# A nanobody against an XRE-family regulator from Litorivivens

The starting design is a nanobody (VHH) modeled against a Litorivivens transcriptional regulator with an XRE-family helix-turn-helix domain. All structures and binding changes here are computational predictions, not experimental observations.

Target: MNQKVKATKSERAAVVAEAVLETAHLLGMKDKTLAEVLGLSPGMVSNLRHGKAELEEGKHPFEMAVALIRIYRSLAGIVGLQEKHLRGWFNAHNADLGAVPAELVRKPQGLFTTLTYLDSHRAII

Starting nanobody: EVQLVESGGGLVQTGDSLRLSCAASGSNISNYLVAWFRQAPGKQRELVARVSSIGIKIYADFAKVRFTISRDTAKQTVYLQMSSLRPEDTAVYYCAVLTFDYSYWGQGTQVTVSS

Predicted complex (target, then binder):
């Protein structure tokens, strides 16, 4: 009756774009900061939001979007889904990381360091 | 697994309005990217509209003015309100849930617009 099929490249791109915009909202990240994380202009982030542009699988902005989405998912597994707790962790100085995660994610090295940190803490559970 | 059932299709006249419904079961669709597609005989399936989990809506050019996508999370239902229908809108309309690995599709509902 219902049909389940493999997602097309275009469908995957749409899903990642929607997910990273939602992630940015849940973490309290403004479009200017999201643009910096993705390596895009703020205008391009606005175009993504309005369906006037797509992320291209295999390119830098798509890779950064996937990493940020994974950060959100790992963090939510640790602190829960409430925006207060997500934003509290994201914006507070983290002694293990030696920095504020919200600042770390602005650069690729910090983004992946944050992801690795969160994944290792999720796995202990 | 998500199960989707489209309804609300039928035969209407040019200029009429029609509301399609997509009822979901088996999962909470409020967290998913949901879309309406259509396929006319002999043509490729094409996007009509989609709505994100945070309410971002995207429409195909032909639908931007005449169609509205919305969702009712309490009923686990997504709607496509169609107005000013034209014969070229004649197609089978499909509801889909889009995820990174898979898309889940209903069986479709026929919309036929007579001259």
């Amino acid at each position: 009756m219902n049909q389940k099929v493999k997602a097309t490249k275009s469908e995957r791109a749409a899903v990642v774009a929607e997910a990273v915009l939602e992630t940015a909202h849940l973490l309290g990240m403004k479009d200017k900061t999201l643009a910096e994380v993705l390596g895009l202009s703020p205008g391009m982030v606005s175009n993504l939001r309005h369906g006037k542009a797509e992320l291209e699988e295999g390119k830098h902005p798509f890779e950064m979007a996937v990493a940020l989405i994974r950060i959100y998912r790992s963090l939510a597994g640790i602190v829960g889904l409430q925006e207060k707790h997500l934003r509290g962790w994201f914006n507070a100085h983290n002694a293990d990381l030696g920095a504020v995660p919200a600042e770390l994610v602005r650069k690729p090295q910090g983004l992946f360091t944050t992801l690795t940190y969160l994944d290792s803490h999720r796995a202990i559970i | 697994e998500v199960q989707l059932v489209e309804s609300g299709g039928g035969l209407v006249q040019t200029g009429d309005s029609l509301r399609l419904s997509c009822a979901a079961s088996g999962s909470n669709i409020s967290n998913y990217l949901v879309a309406w597609f259509r396929q006319a005989p002999g043509k490729q399936r094409e996007l009509v509209a989609r709505v994100s989990s945070i309410g971002i809506k995207i429409y195909a050019d032909f639908a931007k003015v005449r169609f509205t996508i919305s969702r009712d999370t309490a009923k686990q239902t997504v709607y496509l309100q169609m107005s000013s229908l034209r014969p070229e809108d004649t197609a089978v309309y499909y509801c889909a849930v889009l995820t990174f690995d898979y898309s889940y599709w209903g069986q479709g509902t026929q919309v036929t617009v007579s001259s």

Residues are numbered sequentially along each chain, without an antibody numbering scheme.

The nanobody's CDR3 and adjoining framework run alongside the target's N-terminal strand, with binder D101, S103 and W105 making backbone hydrogen bonds to target A7, V5 and Q3. Binder L33, L98 and F100 rest against the first part of a target helix that includes E11 through H25. CDR2 meets that helix farther along, at target E18 and E22, and also reaches target R49, H50 and G51.

Each variant is built on the best design so far and compared with it. All changes are in the nanobody.

## The N-terminal strand and the neighboring helix

The first variant is Y102E, replacing a CDR3 tyrosine that lies against target K4, V5 and K6. The predicted consequence is much weaker binding. The glutamate forms a salt bridge with K4 but gives up V5 and K6. An exposed ion pair probably cannot repay the loss of a broad ring covering the strand, even between lysines. The starting design stays.

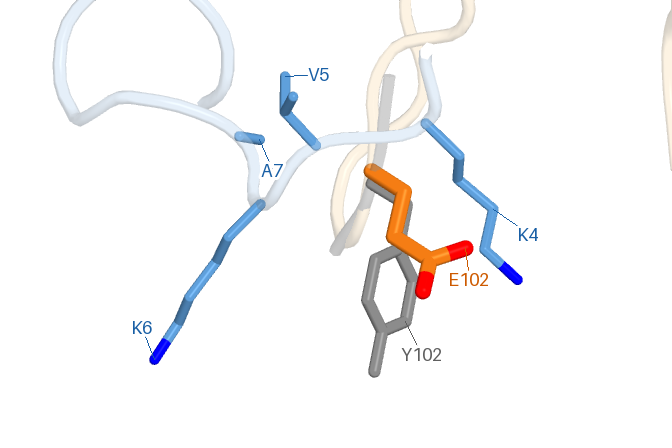
Y102E beside target K4, V5, K6 and A7, with the old side chain in gray, the new one in orange and target residues in blue. In every panel, a dashed line is a polar contact in that particular model; the text follows the consensus of the predictions, so the two can differ.

Next come I56S and Y104F together. I56 in CDR2 touches target L21 and R49, while Y104 in CDR3 rests on target K4. When the pair is modeled, the complex is stabilized. F104 keeps the K4 contact, and S56 only grazes target E18, but binder R50 gains a salt bridge with E18. The smaller serine may let CDR2 settle into a better position, though this variant cannot separate the two changes. Both are carried forward.

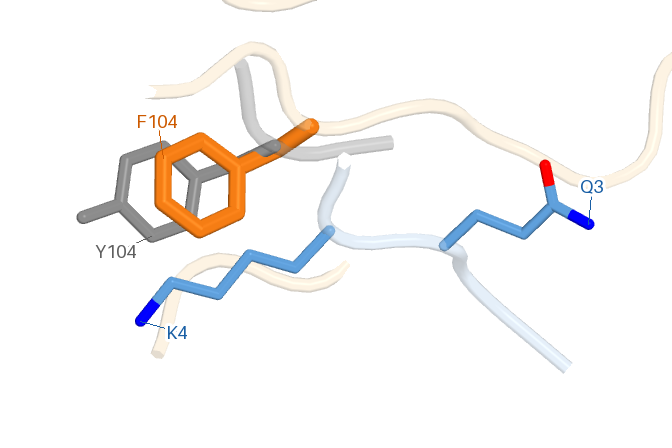
Y104F with target Q3 and K4.

L33A and F104L shrink two hydrophobic side chains. L33 in CDR1 sits on target A14, V15 and E18, and F104 on target K4. For this pair, predicted binding is far lower. The model finds no reliable placement for the nanobody, so there are no new contacts to interpret. Lost packing on the helix, the strand or both could be responsible, and neither change is kept.

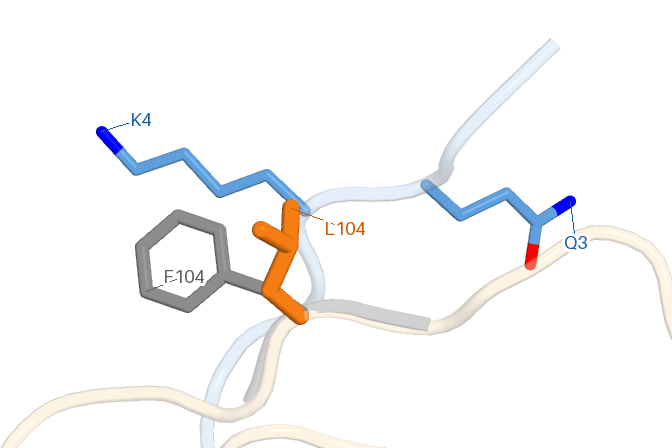
F104L near target Q3 and K4, with the variant superimposed on the earlier design's pose.

T99R and S103R put two arginines into CDR3. T99 only brushes target A7 and V15, whereas S103 pairs its backbone with target V5 and also hydrogen bonds to target E11. With these changes, the predicted association deteriorates sharply. Again the model cannot settle on a binding mode. Long, charged side chains may crowd the junction of strand and helix, but either could be the cause. Both are dropped.

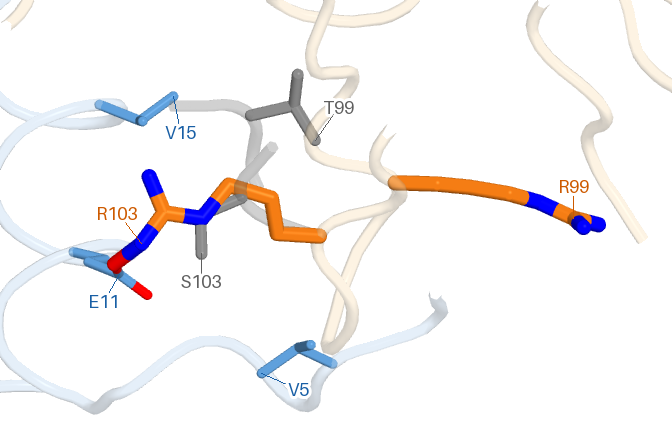
S103R and T99R with target V5, E11 and V15.

## CDR2 at the helix glutamates

S53R replaces a CDR2 serine that hydrogen bonds to target E22. In the model, the consequence is stronger binding. The arginine lies against E22 and forms a salt bridge with it, and framework Q107 picks up a hydrogen bond to the backbone of target M1. Arginine plausibly suits this acidic stretch because it offers both a complementary charge and a long side chain to pack with. This becomes the best design so far.

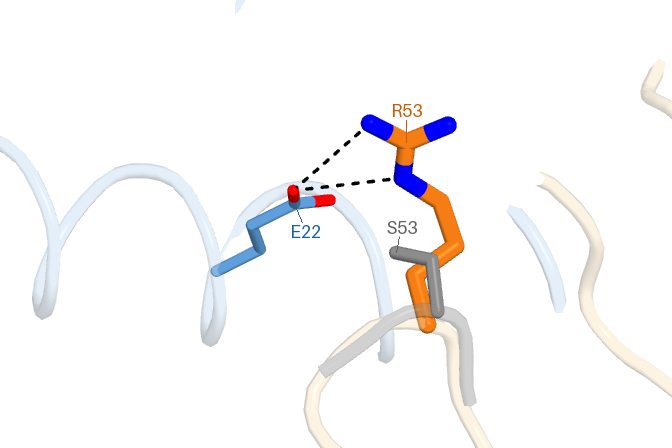
S53R with target E22.

G55D adds an acid at a CDR2 position with no lasting target contact. When it is modeled, the complex is essentially unaffected. The aspartate makes no lasting contact either, which probably explains why its charge is tolerated. Small shifts elsewhere, including binder I54 reaching target H25, bring no net gain, so G55 stays.

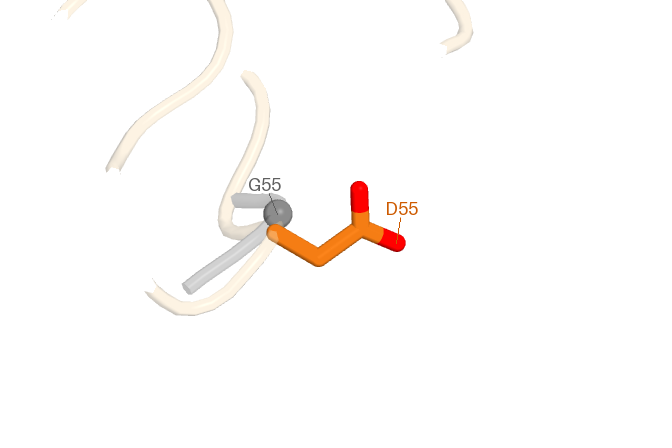
G55D, with no target residue close enough to be drawn.

R50K swaps one positive side chain for another at the CDR2 position that forms a salt bridge with target E18. For R50K, predicted binding is much lower. The lysine loses the bridge and makes only glancing contact with target A14. Charge alone is evidently insufficient, and arginine's reach and flat, hydrogen-bonding guanidinium group may be what engage E18. R50 is retained.

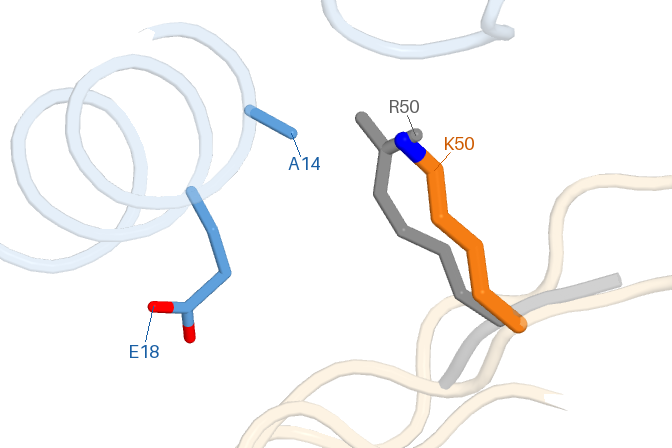
R50K with target A14 and E18.

## Positions facing the strand, E11 and E18

S103T adds a methyl group to the CDR3 residue that bonds to the backbone of target V5 and to target E11. With S103T, the modeled association seems to hold. Threonine preserves both interactions, as might be expected of a short side chain that still has a hydroxyl. Binder W105 gains contact with V5 while a few contacts elsewhere slip away, and the design keeps serine.

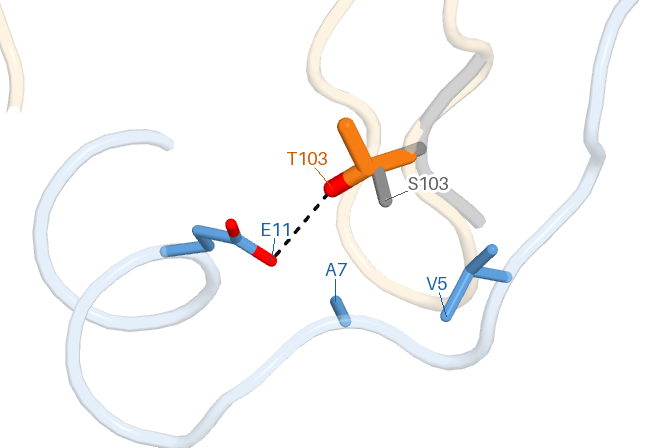
S103T with target V5, A7 and E11.

R50F puts an aromatic ring in place of the arginine paired with target E18. Its predicted consequence is greatly weakened binding, and no dependable pose emerges. Phenylalanine has a flat group, as arginine does, but no charge or hydrogen-bond donors to offer a carboxylate. Together with the lysine result, this suggests that the site needs both the chemistry and the shape of arginine, which stays.

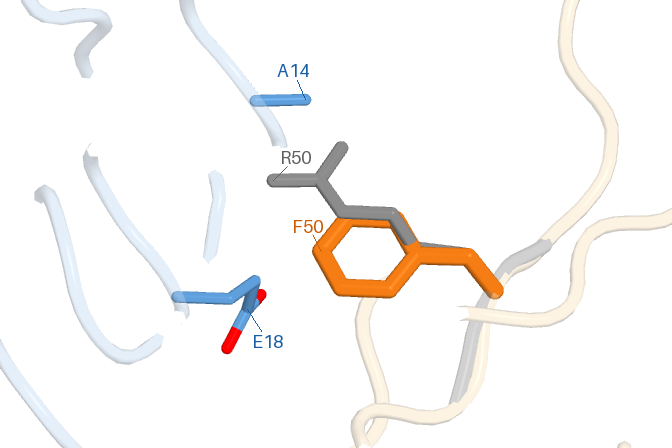
R50F near target A14 and E18, with the variant overlaid on the earlier design's pose.

F104Y restores the original tyrosine where phenylalanine rests on target K4. When this reversal is modeled, the complex is about as stable as before. Tyrosine makes the same contact, so the hydroxyl appears to matter little. That points to I56S as the likelier source of the earlier paired gain, although R53 has been added since. F104 remains.

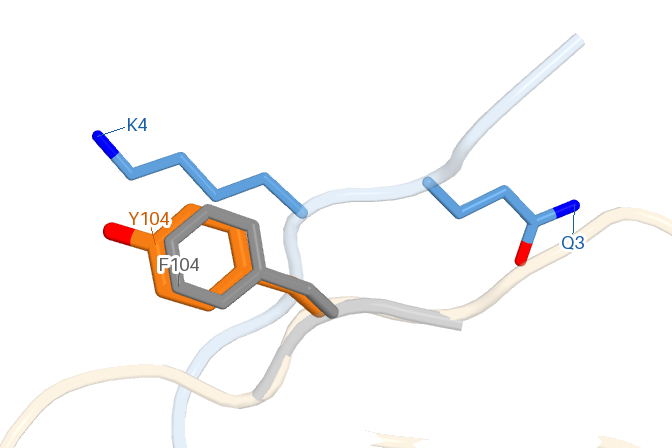
F104Y with target Q3 and K4.

Y102I and F104E remove both rings along the strand: Y102 covers target K4, V5 and K6, and F104 touches K4. For this variant, computed binding is far lower. I102 still reaches the same residues, but E104 leaves K4 and hydrogen bonds to target N2, while binder S103 loses its bond to target E11. Rings may cover the lysines' hydrocarbon stems better than these replacements do, though the blame cannot be divided. Neither change is kept.

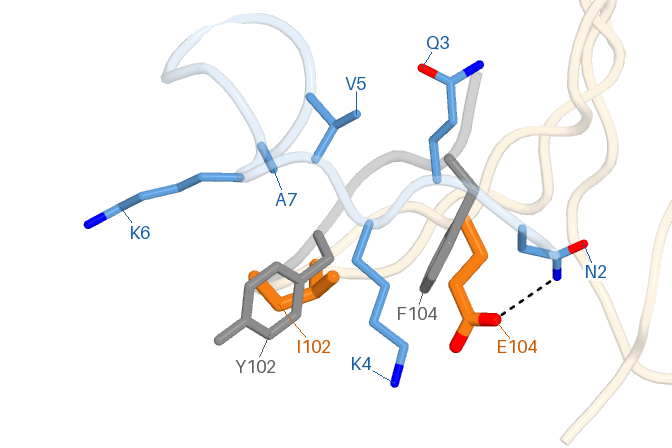
Y102I and F104E along target N2, Q3, K4, V5, K6 and A7.

R50L with I58R moves an arginine within CDR2. Beforehand, R50 pairs with target E18 and I58 rests on target H50 and G51. With both changes, the association seems to deteriorate badly in the model. R58 does take over the E18 salt bridge, and L50 touches E18 too. However, position 58 loses H50, binder S52 loses E18 and binder L33 loses target A14. A bridge from another direction apparently does not make up for the disturbed packing, and the variant is set aside.

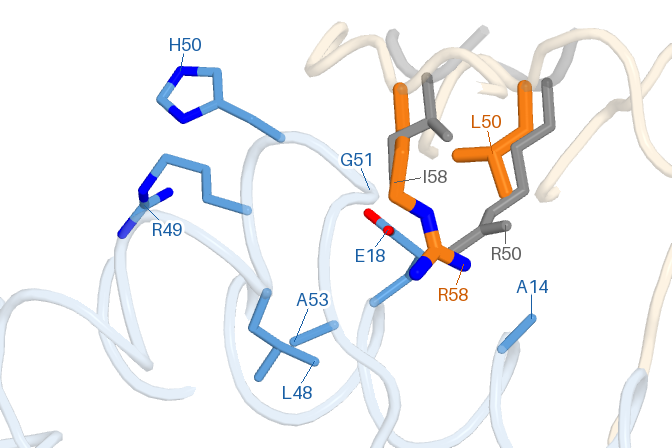
I58R and R50L with target A14, E18 and the segment around H50 and G51.

S103T and F104Y are now combined, at the positions that hold target V5 and E11 and target K4, respectively. The predicted consequence is preserved binding. Those interactions survive, and the threonine also packs against E11, while binder L98 loses its own contact there amid other small rearrangements. Two changes that are neutral separately remain neutral together, so the best design so far stands.

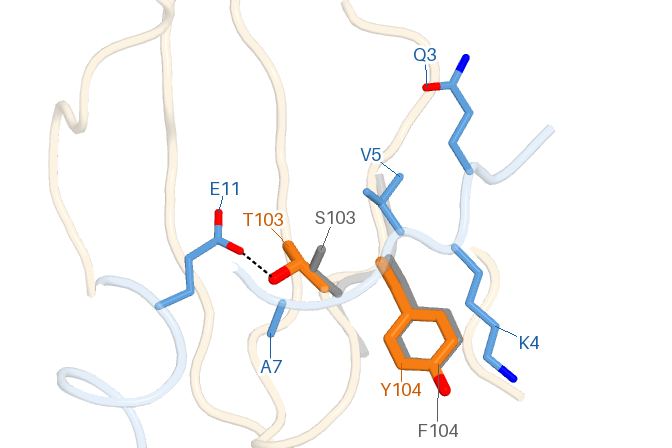
S103T and F104Y with target Q3, K4, V5, A7 and E11.

S56Y and S103R enlarge two serines. S56 skims target E18, and S103 bonds to target V5 and E11. When they are modeled, the complex is strongly destabilized. The new contacts look attractive: Y56 lies against target E22 and H25 and hydrogen bonds to target R49, while R103 keeps the backbone pairing and forms a salt bridge with E11. Yet binder L33 loses target A14 and V15, and binder L98 loses E11. The added bulk may pry the nanobody away from the helix. Neither change is isolated, and both are discarded.

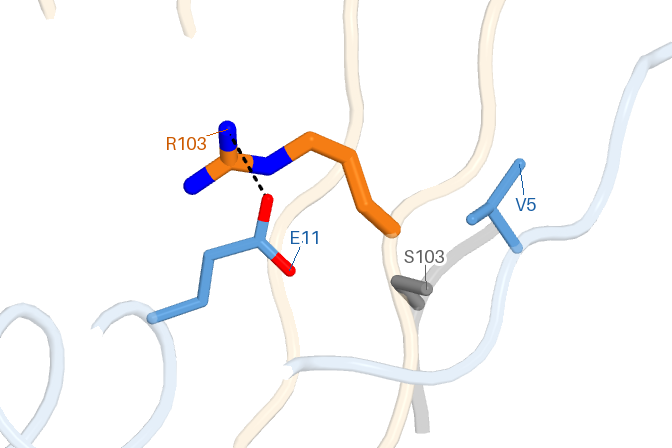
S103R with target V5 and E11.

## CDR1 on the helix face

L33Y puts a larger residue where leucine meets target A14, V15 and E18. For L33Y, predicted binding is much lower. The tyrosine leaves A14 and stretches along the helix, hydrogen bonding to target E22 and the backbone of target A19. Meanwhile binder S52, R53 and L98 lose their packing against target E18, E22 and E11. The ring probably makes its contacts at its neighbors' expense, so leucine stays.

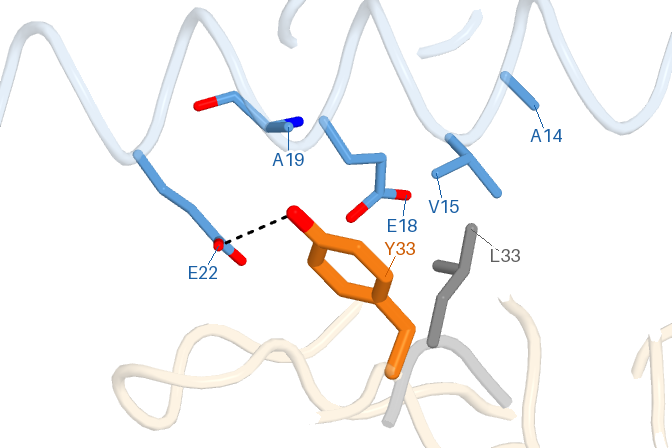
L33Y with target A14, V15, E18, A19 and E22.

L33P replaces the same leucine, still on target A14, V15 and E18, with a compact, rigid residue. With proline, the predicted association falls off steeply. Only the E18 contact remains, leaving the hydrophobic A14 and V15 patch without this partner, and proline may also strain the backbone. Leucine seems well sized, reaching the patch without crowding it, and is retained.

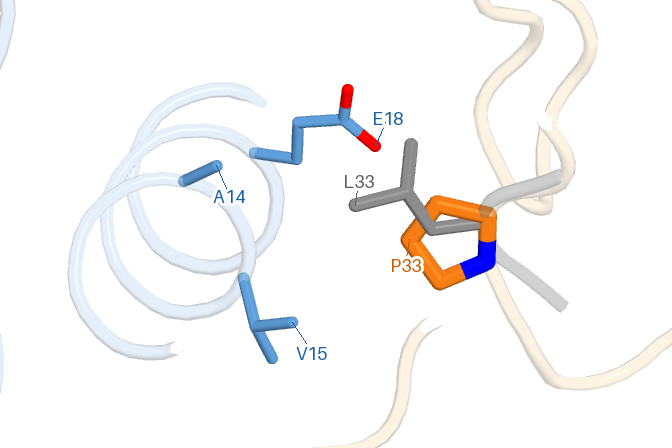
L33P with target A14, V15 and E18.

## CDR2 and CDR3 along the helix

S56I restores the original isoleucine, together with D101P in CDR3. S56 is in slight contact with target E18, and D101 makes a backbone hydrogen bond with target A7. The modeled consequence is much weaker binding. P101 keeps the A7 bond, I56 only brushes target R49, and framework K64 comes near the like charge of target K52. These contacts do not readily explain so large a drop. Undoing I56S or stiffening CDR3 could each contribute, and neither change is carried forward.

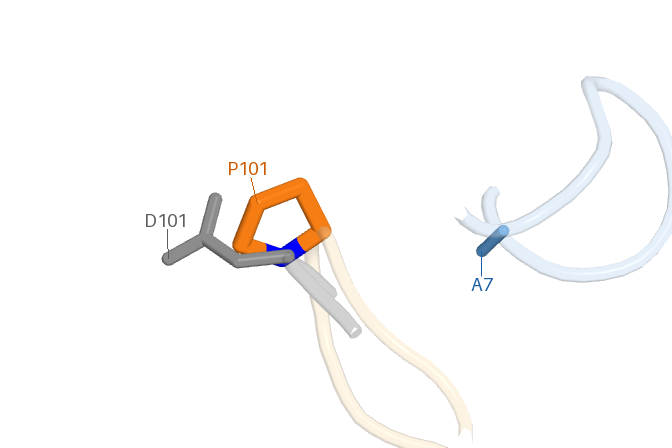
D101P with target A7.

I54M changes a CDR2 residue that rests on target E22. When I54M is modeled, the complex is stabilized. Methionine keeps E22 and extends to target H25. Its longer, unbranched side chain may fit this part of the helix more comfortably. Isoleucine also reaches H25 in some variants that bring no gain, so the quality of the fit probably matters more than the contact alone. This is the new best design so far.

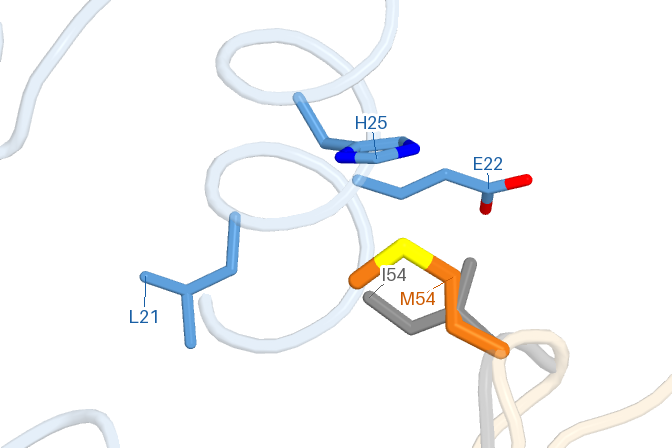
I54M with target L21, E22 and H25.

T99L puts a larger hydrophobic residue at the CDR3 position that lightly touches target A7 and V15. For T99L, expected binding is far lower. Leucine gets no better hold on either residue, while binder L33, S52 and I58 lose contact with target A14, E18 and H50, respectively. Since those losses are spread across the interface, the change may shift CDR3 and with it the whole nanobody. T99 stays.

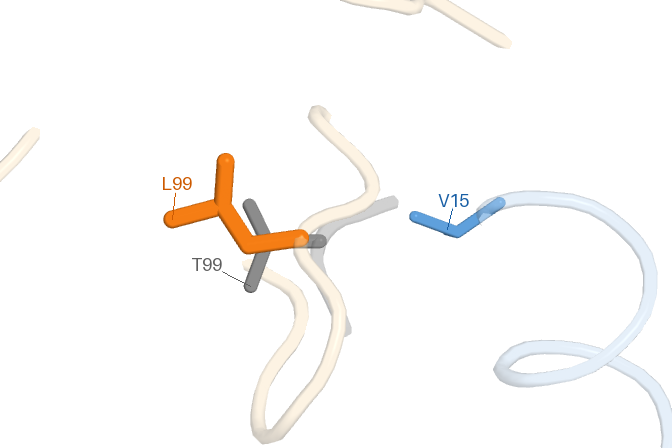
T99L with target V15.

## The resulting interface

The best design overall carries S53R, I54M, I56S and Y104F. It is predicted to bind far better than the starting design, and its interface is modeled with confidence, although binder K64 sits close to the like-charged target K52.

Final nanobody: EVQLVESGGGLVQTGDSLRLSCAASGSNISNYLVAWFRQAPGKQRELVARVSRMGSKIYADFAKVRFTISRDTAKQTVYLQMSSLRPEDTAVYYCAVLTFDYSFWGQGTQVTVSS

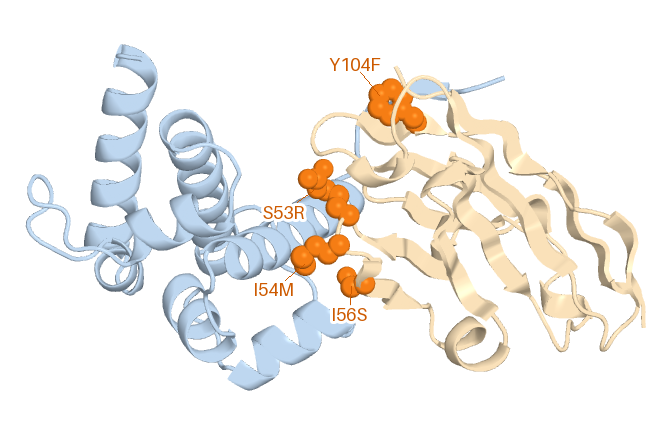
The whole final complex, with the target in pale blue, the nanobody in pale orange and the side chains that differ from the start as orange spheres.

## What this target wants from a binder

Along the target's N-terminal strand, the predictions favor backbone pairing through binder positions 101, 103 and 105, with aromatic cover over target K4 to K6. That means tyrosine at 102 and either phenylalanine or tyrosine at 104. Position 103 does well with serine or threonine, whose hydroxyl reaches target E11.

On the helix, they favor leucine at binder position 33 against target A14 and V15, arginine at 50 for target E18, arginine at 53 for target E22, and methionine at 54 across E22 and H25. A small residue at 56 probably helps, though it is never changed alone. Binder L98 and F100 also contact the helix, but are not tested.

The predictions argue against acids in place of the strand-facing rings, even beside lysines, and against replacing R50, resizing L33 or enlarging T99. Bulky residues at 56 and 103 are suspect too, on evidence from paired changes only. A new salt bridge or hydrogen bond is favored here only when the surrounding packing survives.